Mutating a helical minibinder against a bacterial YlxR domain-containing protein

Target, a bacterial YlxR domain-containing protein: MKKSQPIRMCIACRSRHPQKSLIRLKHDGKEIVQFNGMGRSFYLCKSCVKDDKKLKGLAKRFKQDAEQLARLLGTLA

Starting minibinder, 75 residues: SEELDEKFEKLVKKYFGDKADEVEAMFQDDIDKQAEKGNEKAVLKVARKAAKDVGGVSDKAVEKFTKAIVKAAAS

Co-folded model of the target and the binder:
């Protein structure tokens, strides 16, 4: 039987995707980092990872350096 | 679960209104985890944090959401 998988919303574009198709992240109190298995997580779709405007908006929202965020996401994508 | 995900979307729209998408984006994982455990007190704590973050949501709406989502997870 076909297993359902969780549907989650991309934090940047608000579109909904299967959880496995999304990049899973967390905020560690200082900055956005890769999800480490613990704590509250959120998701970013692969299209938004490549969208500089969306990344700058996300960095501003979390008061984080946009180039630092882009470097992190480049290693995860 | 797929059933909880569908109920989550409906319930968050009902009680968080225009703030529903932000709550879903930032808080669904944590809310679902606690609701599936049946831990109403923990769900309420997360839902109150969500309401504070998004603003404009009454604590009464948060309490009603909490009871509804815990019930939905138990079925």
């Amino acid at each position: 039987m076909k297993k359902s998988q969780p549907i989650r919303m991309c934090i940047a574009c608000r579109s909904r995707h299967p959880q496995k198709s999304l990049i899973r992240l967390k905020h560690d109190g200082k900055e956005i980092v890769q999800f480490n298995g613990m704590g509250r997580s959120f998701y970013l779709c692969k299209s938004c990872v490549k969208d500089d405007k969306k990344l700058k908006g996300l960095a501003k929202r979390f008061k984080q350096d946009a180039e630092q965020l882009a470097r992190l996401l480049g290693t995860l994508a | 679960s797929e059933e909880l995900d569908e109920k989550f979307e409906k319930l968050v729209k009902k009680y968080f209104g225009d703030k529903a998408d932000e709550v879903e984006a930032m808080f669904q994982d944590d809310i679902d985890k606690q609701a599936e455990k049946g831990n109403e007190k923990a769900v309420l704590k997360v839902a109150r944090k969500a309401a504070k973050d998004v603003g404009g949501v009454s604590d009464k709406a948060v309490e009603k959401f909490t009871k509804a989502i815990v019930k939905a997870a138990a079925s």

The site on the target combines a hydrophobic patch (Met9, Ile11, Phe42, Phe62) with many arginines, including Arg8, Arg16, Arg24, Arg40 and Arg61. The binder meets it mainly through helix 2, with helices 1 and 3 alongside. All structures and outcomes here are computed predictions, and none is a laboratory measurement.

1. The first variant combines E2F and D29G. Binder Glu2, in helix 1, rests against target Ser4, while Asp29, in helix 2, forms salt bridges with target Arg8 and Arg24 and hydrogen bonds with Ser41 and Tyr43. Predicted affinity decreases sharply from the start, and no reliable binding pose emerges. Losing the Asp29 network is the likeliest cause, and glycine also weakens helices, but the two mutations are not separated.

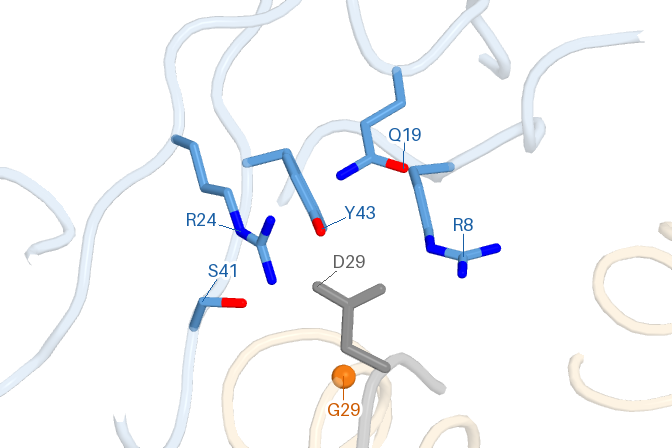
D29G near target Arg8, Arg24, Ser41 and Tyr43, with the old side chain in gray, the new one in orange and target residues in blue. Here and below, any dashes link polar atoms that lie close in one sampled model; the discussion ignores those that don't recur across predictions.

2. Next come E9Y and M26S. Glu9, in binder helix 1, pairs with target Arg16, and Met26, in helix 2, sits against target Ile11, Phe42 and Phe62. This variant is predicted to bind much worse, and its placement is uncertain. Serine is probably too small and polar to cover the hydrophobic patch, although Tyr9 may share the blame.

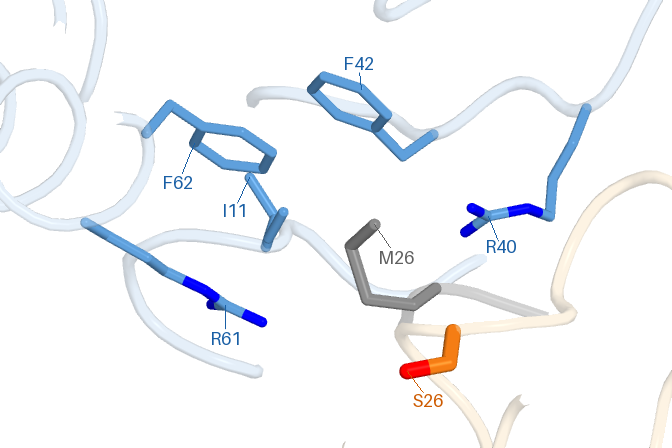
M26S laid onto the earlier design's pose, beside target Ile11, Phe42 and Phe62.

3. E24M changes a helix 2 glutamate that lies against target Met9 and forms a salt bridge with Arg16. The mutation is expected to reduce affinity. There is no dependable pose to inspect, but methionine keeps a long side chain without the charge, which suggests that the pairing with Arg16 matters.

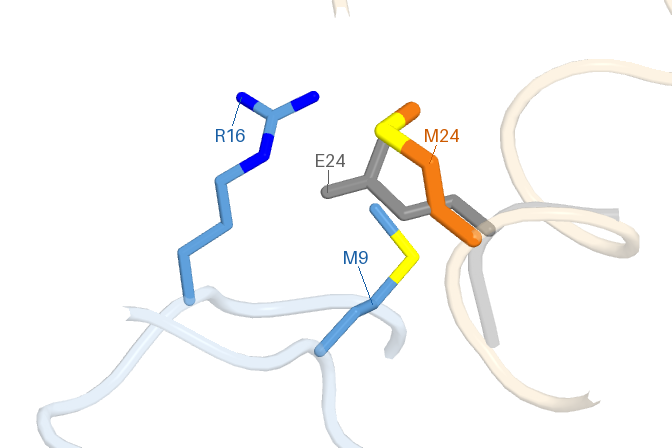
E24M with target Met9 and Arg16.

4. D5T and F27G are tried together. Binder Asp5, in helix 1, hydrogen bonds to the backbone of target Ile7 and pairs with Arg8; Phe27, in helix 2, leans on target Arg40. The pair is predicted to be very damaging, leaving the binding mode unresolved. The lost charge and a glycine within the main binding helix are both plausible causes.

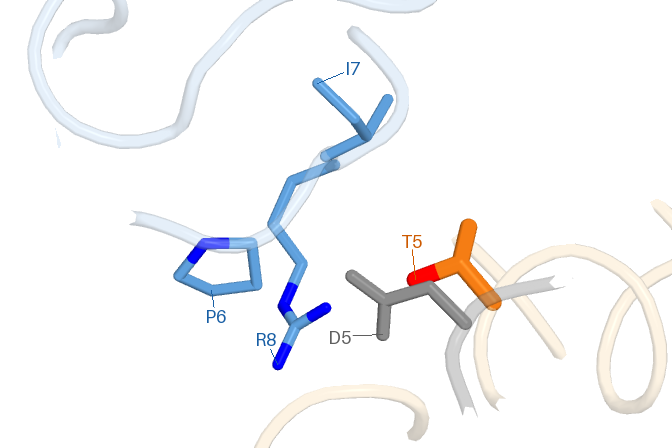
D5T beside target Pro6, Ile7 and Arg8.

5. Q28D replaces a helix 2 glutamine that packs against target Arg8. It is predicted to impair binding severely, with no trustworthy pose. An acid beside an arginine looks attractive, but aspartate is shorter and less favorable in a helix, so it may lose the packing without reaching a salt bridge.

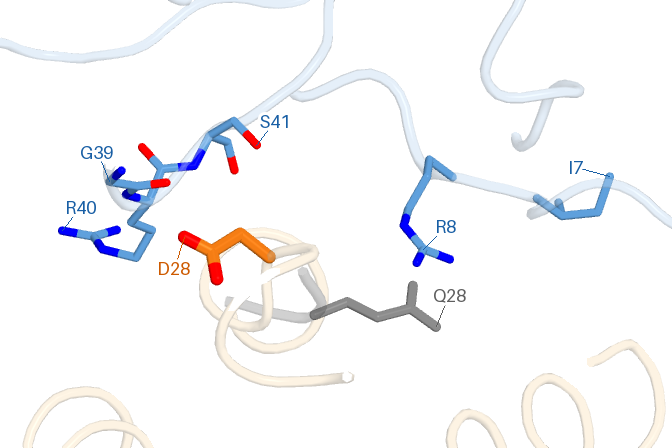
Q28D laid onto the earlier design's pose, near target Ile7, Arg8 and Arg40.

6. E9Q and E24W replace two binder glutamates that pair with target Arg16, the second also touching Met9. Predicted affinity decreases greatly, and the complex cannot be modelled with confidence. This agrees with E24M in suggesting that position 24 needs its acid, though tryptophan's bulk or Gln9 could contribute.

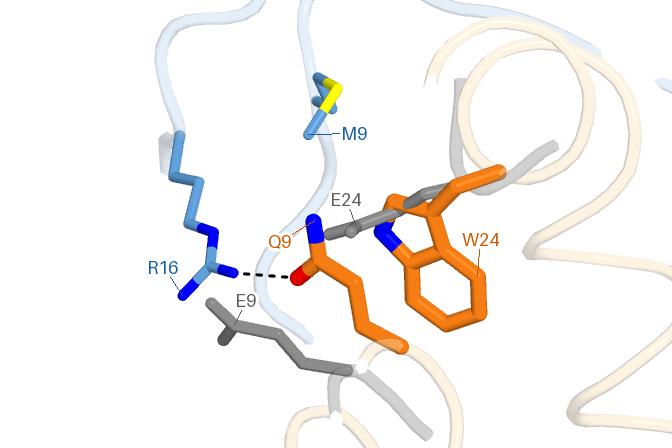
E24W and E9Q around target Met9 and Arg16.

7. D30E and D32L both fall in helix 2, where Asp30 only grazes target Arg40 and Asp32 forms a salt bridge with target Arg8. The variant is predicted to bind better than the start and becomes the best design so far. Glu30 now packs against Arg40, while Leu32 hardly reaches Arg8. Glutamate's extra reach may help, as may the greater helix propensity of both new residues.

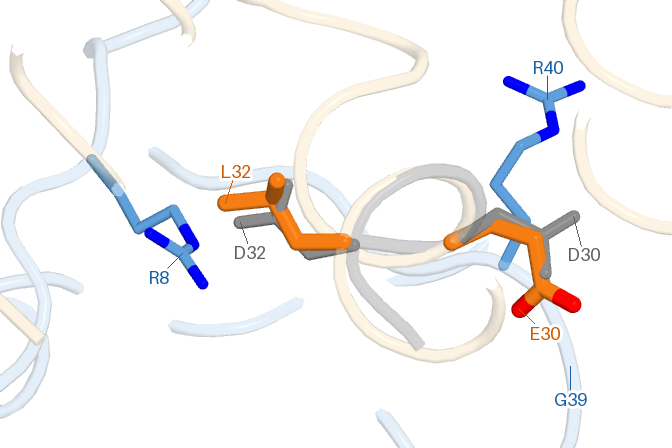
D30E and D32L with target Arg8, Gly39 and Arg40.

8. On that new background come E2Q and F27L. Binder Glu2 now just brushes target Ser4, and Phe27 lies against target Arg40. Together they are expected to reduce affinity, so neither is kept. Gln2 and Leu27 make much the same contacts, but the backbone hydrogen bond from binder Met26 to Arg40 disappears, as does the close approach of binder Lys49 to that arginine. A shift around Arg40 may be responsible.

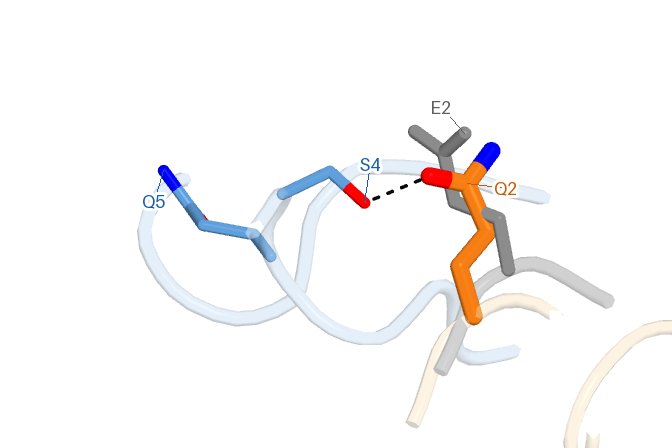
E2Q next to target Ser4 and Gln5.

9. E9K and K49E reverse two charges. Binder Glu9 pairs with target Arg16, whereas Lys49, in helix 3, sits near the similarly charged target Arg40. Predicted affinity increases, and both mutations carry forward. Lys9 touches Arg16 despite their matching charges, and Glu49 has no stable target contact in this model. Relief of repulsion near Arg40 plausibly outweighs the lost salt bridge.

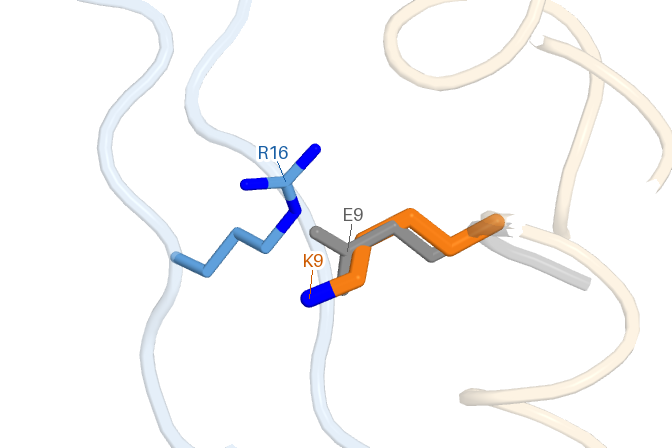
E9K beside target Arg16.

10. A25W changes a helix 2 alanine that nestles against target Met9 and Ile11. Compared with the best design so far, it is predicted to be highly damaging, and no convincing pose is found. The helix probably lies too close to the target here to admit an indole ring.

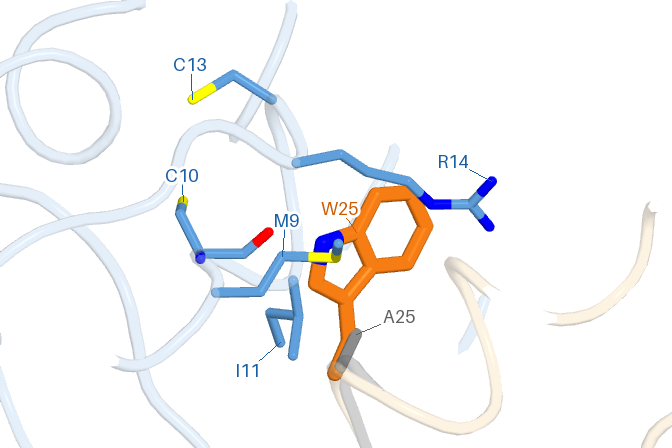
A25W laid onto the earlier design's pose, among target Met9, Ile11 and Arg14.

11. This variant pairs A25W with V12A. Binder Val12, in helix 1, has no persistent target contact, while Ala25 meets target Met9 and Ile11. It is predicted to bind far worse, again without a settled pose. Trimming Val12 evidently does not compensate for the tryptophan.

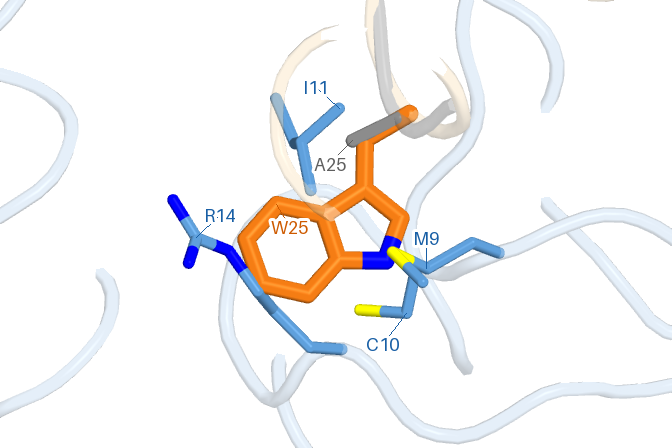
A25W from the V12A variant, laid onto the earlier design's pose near target Met9, Ile11 and Arg14.

12. E24Q and L32M alter helix 2, where Glu24 contacts target Met9 and Arg16 and Leu32 skims target Arg8. A large decrease in predicted affinity follows. Gln24 still packs against Met9, but a hydrogen bond to Arg16 replaces the salt bridge; Met32 remains peripheral. The missing charge is the likelier cause, since every variant that removes Glu24 fares worse.

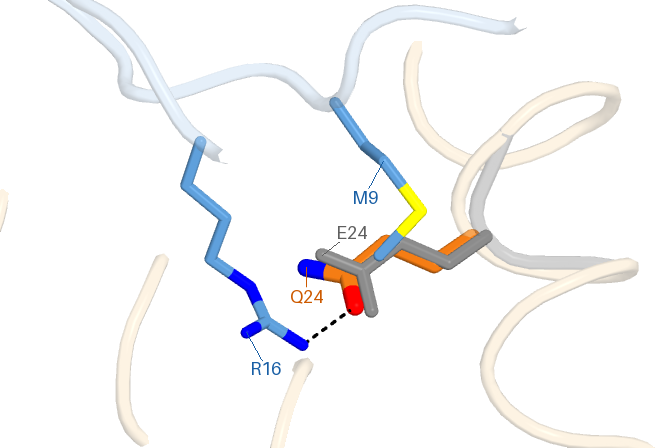
E24Q with target Met9 and Arg16.

13. D18K is combined with A25W. Binder Asp18 is a loop residue without a lasting target contact, and Ala25 faces target Met9 and Ile11. The combination is predicted to impair binding heavily and gives no reliable pose. All three Trp25 variants behave alike, which points to crowding at that position.

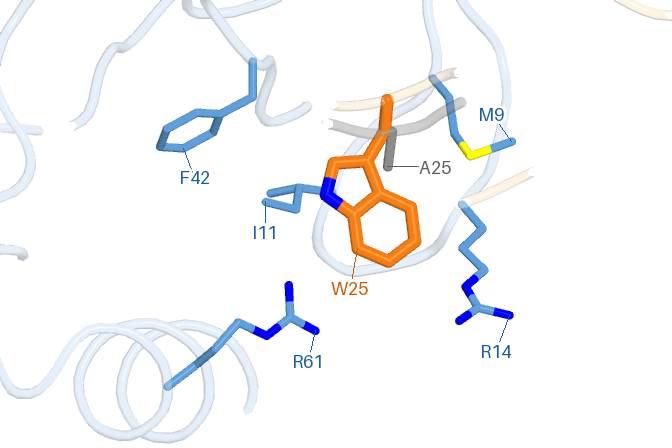
A25W from the D18K variant, with target Met9, Ile11, Arg14, Phe42 and Arg61.

14. F27N and E30D change two helix 2 residues that both rest on target Arg40. They are expected to enhance affinity, giving a new best design so far. Asn27 hydrogen bonds to Arg40, and Asp30 touches both it and target Gly39. From binder helix 3, Val46 now packs against Arg40 and Asp53 forms a salt bridge with it. Binder Asp29 gains packing against target Arg8, while hydrogen bonds from binder Asp5, Met26 and Asp29 to target Ile7, Arg40 and Ser41, respectively, are lost. Replacing the bulky ring may let Arg40 settle between the two helices.

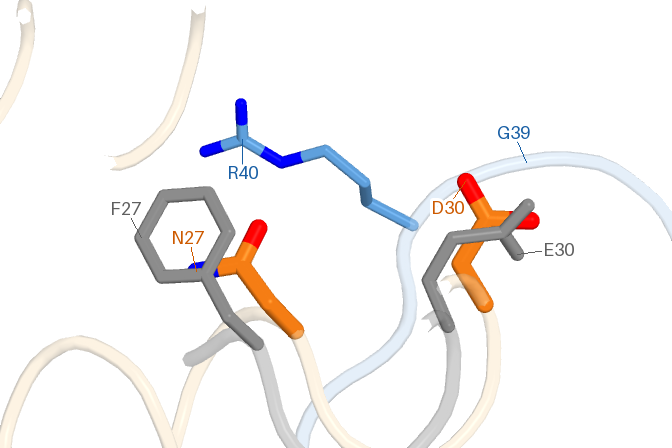
F27N and E30D by target Gly39 and Arg40.

15. D30E alone lengthens the binder acid that lies against target Gly39 and Arg40. It is predicted to improve binding and is kept. Glu30 touches the same residues, so the contacts do not explain the gain; reach or helix propensity might. The result also suggests that F27N drove the previous improvement.

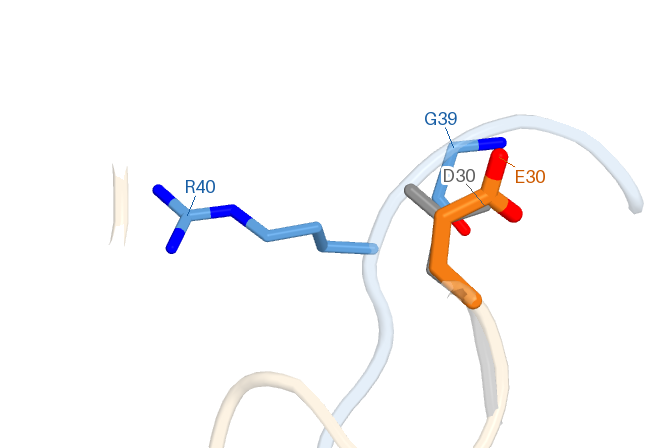
D30E by target Gly39 and Arg40.

16. D29S and E49M replace two binder acids. Asp29 engages target Arg8, Arg24 and Tyr43, and Glu49 by now forms a salt bridge with target Arg40. Predicted affinity decreases steeply, the pose becomes uncertain, and neither mutation is kept. Lost charge pairing is the probable reason, though it cannot be assigned to one position.

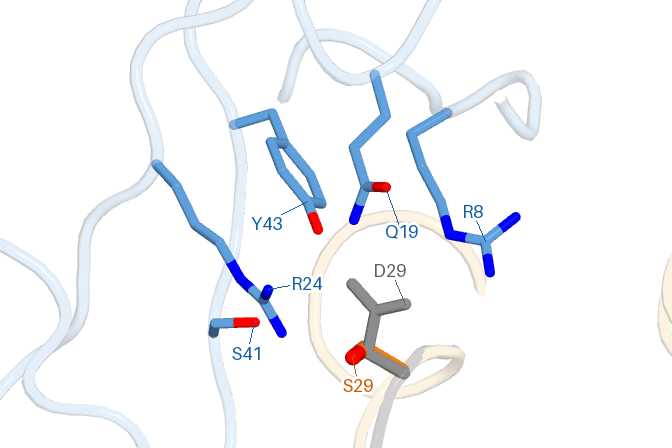
D29S laid onto the earlier design's pose, near target Arg8, Arg24, Ser41 and Tyr43.

The best design overall is variant 15, which carries E9K, F27N, D30E, D32L and K49E. Its interface is modelled with confidence, and it is predicted to bind far better than the start.

Final sequence: SEELDEKFKKLVKKYFGDKADEVEAMNQDEILKQAEKGNEKAVLKVAREAAKDVGGVSDKAVEKFTKAIVKAAAS

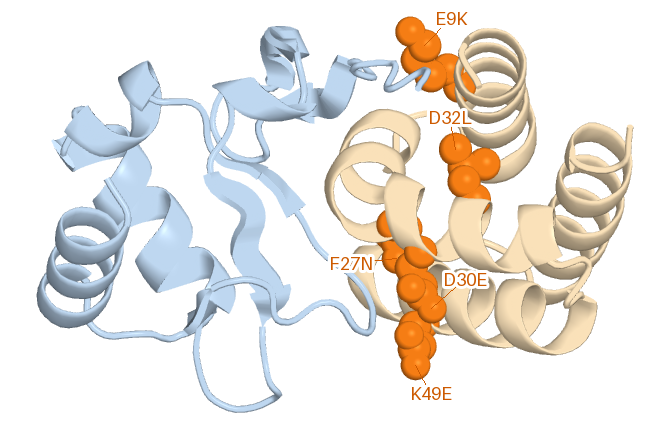
The final complex, with the target in pale blue, the binder in pale orange and side chains that differ from the start as orange spheres.

Against this target, the predictions favor a helix with a close-fitting hydrophobic center: a small residue at binder position 25 against target Ile11, and a long nonpolar one such as Met26 over Ile11, Phe42 and Phe62. Around that center they favor acids matched to target arginines. The evidence is best for binder Glu24 with Arg16, while Asp29 with Arg8 and Arg24, and Asp5 with Arg8, are supported only by paired mutations. Target Arg40 is best served by binder Asn27 and Glu30, backed by Val46, Glu49 and Asp53.

The predictions argue against tryptophan at binder position 25, a neutral residue at 24 and, less directly, glycine in helix 2 or a positive charge near target Arg40. Placement seems to matter more than total negative charge: the acids at binder positions 9 and 32 are lost in improved variants, whereas position 28 strongly prefers glutamine to aspartate.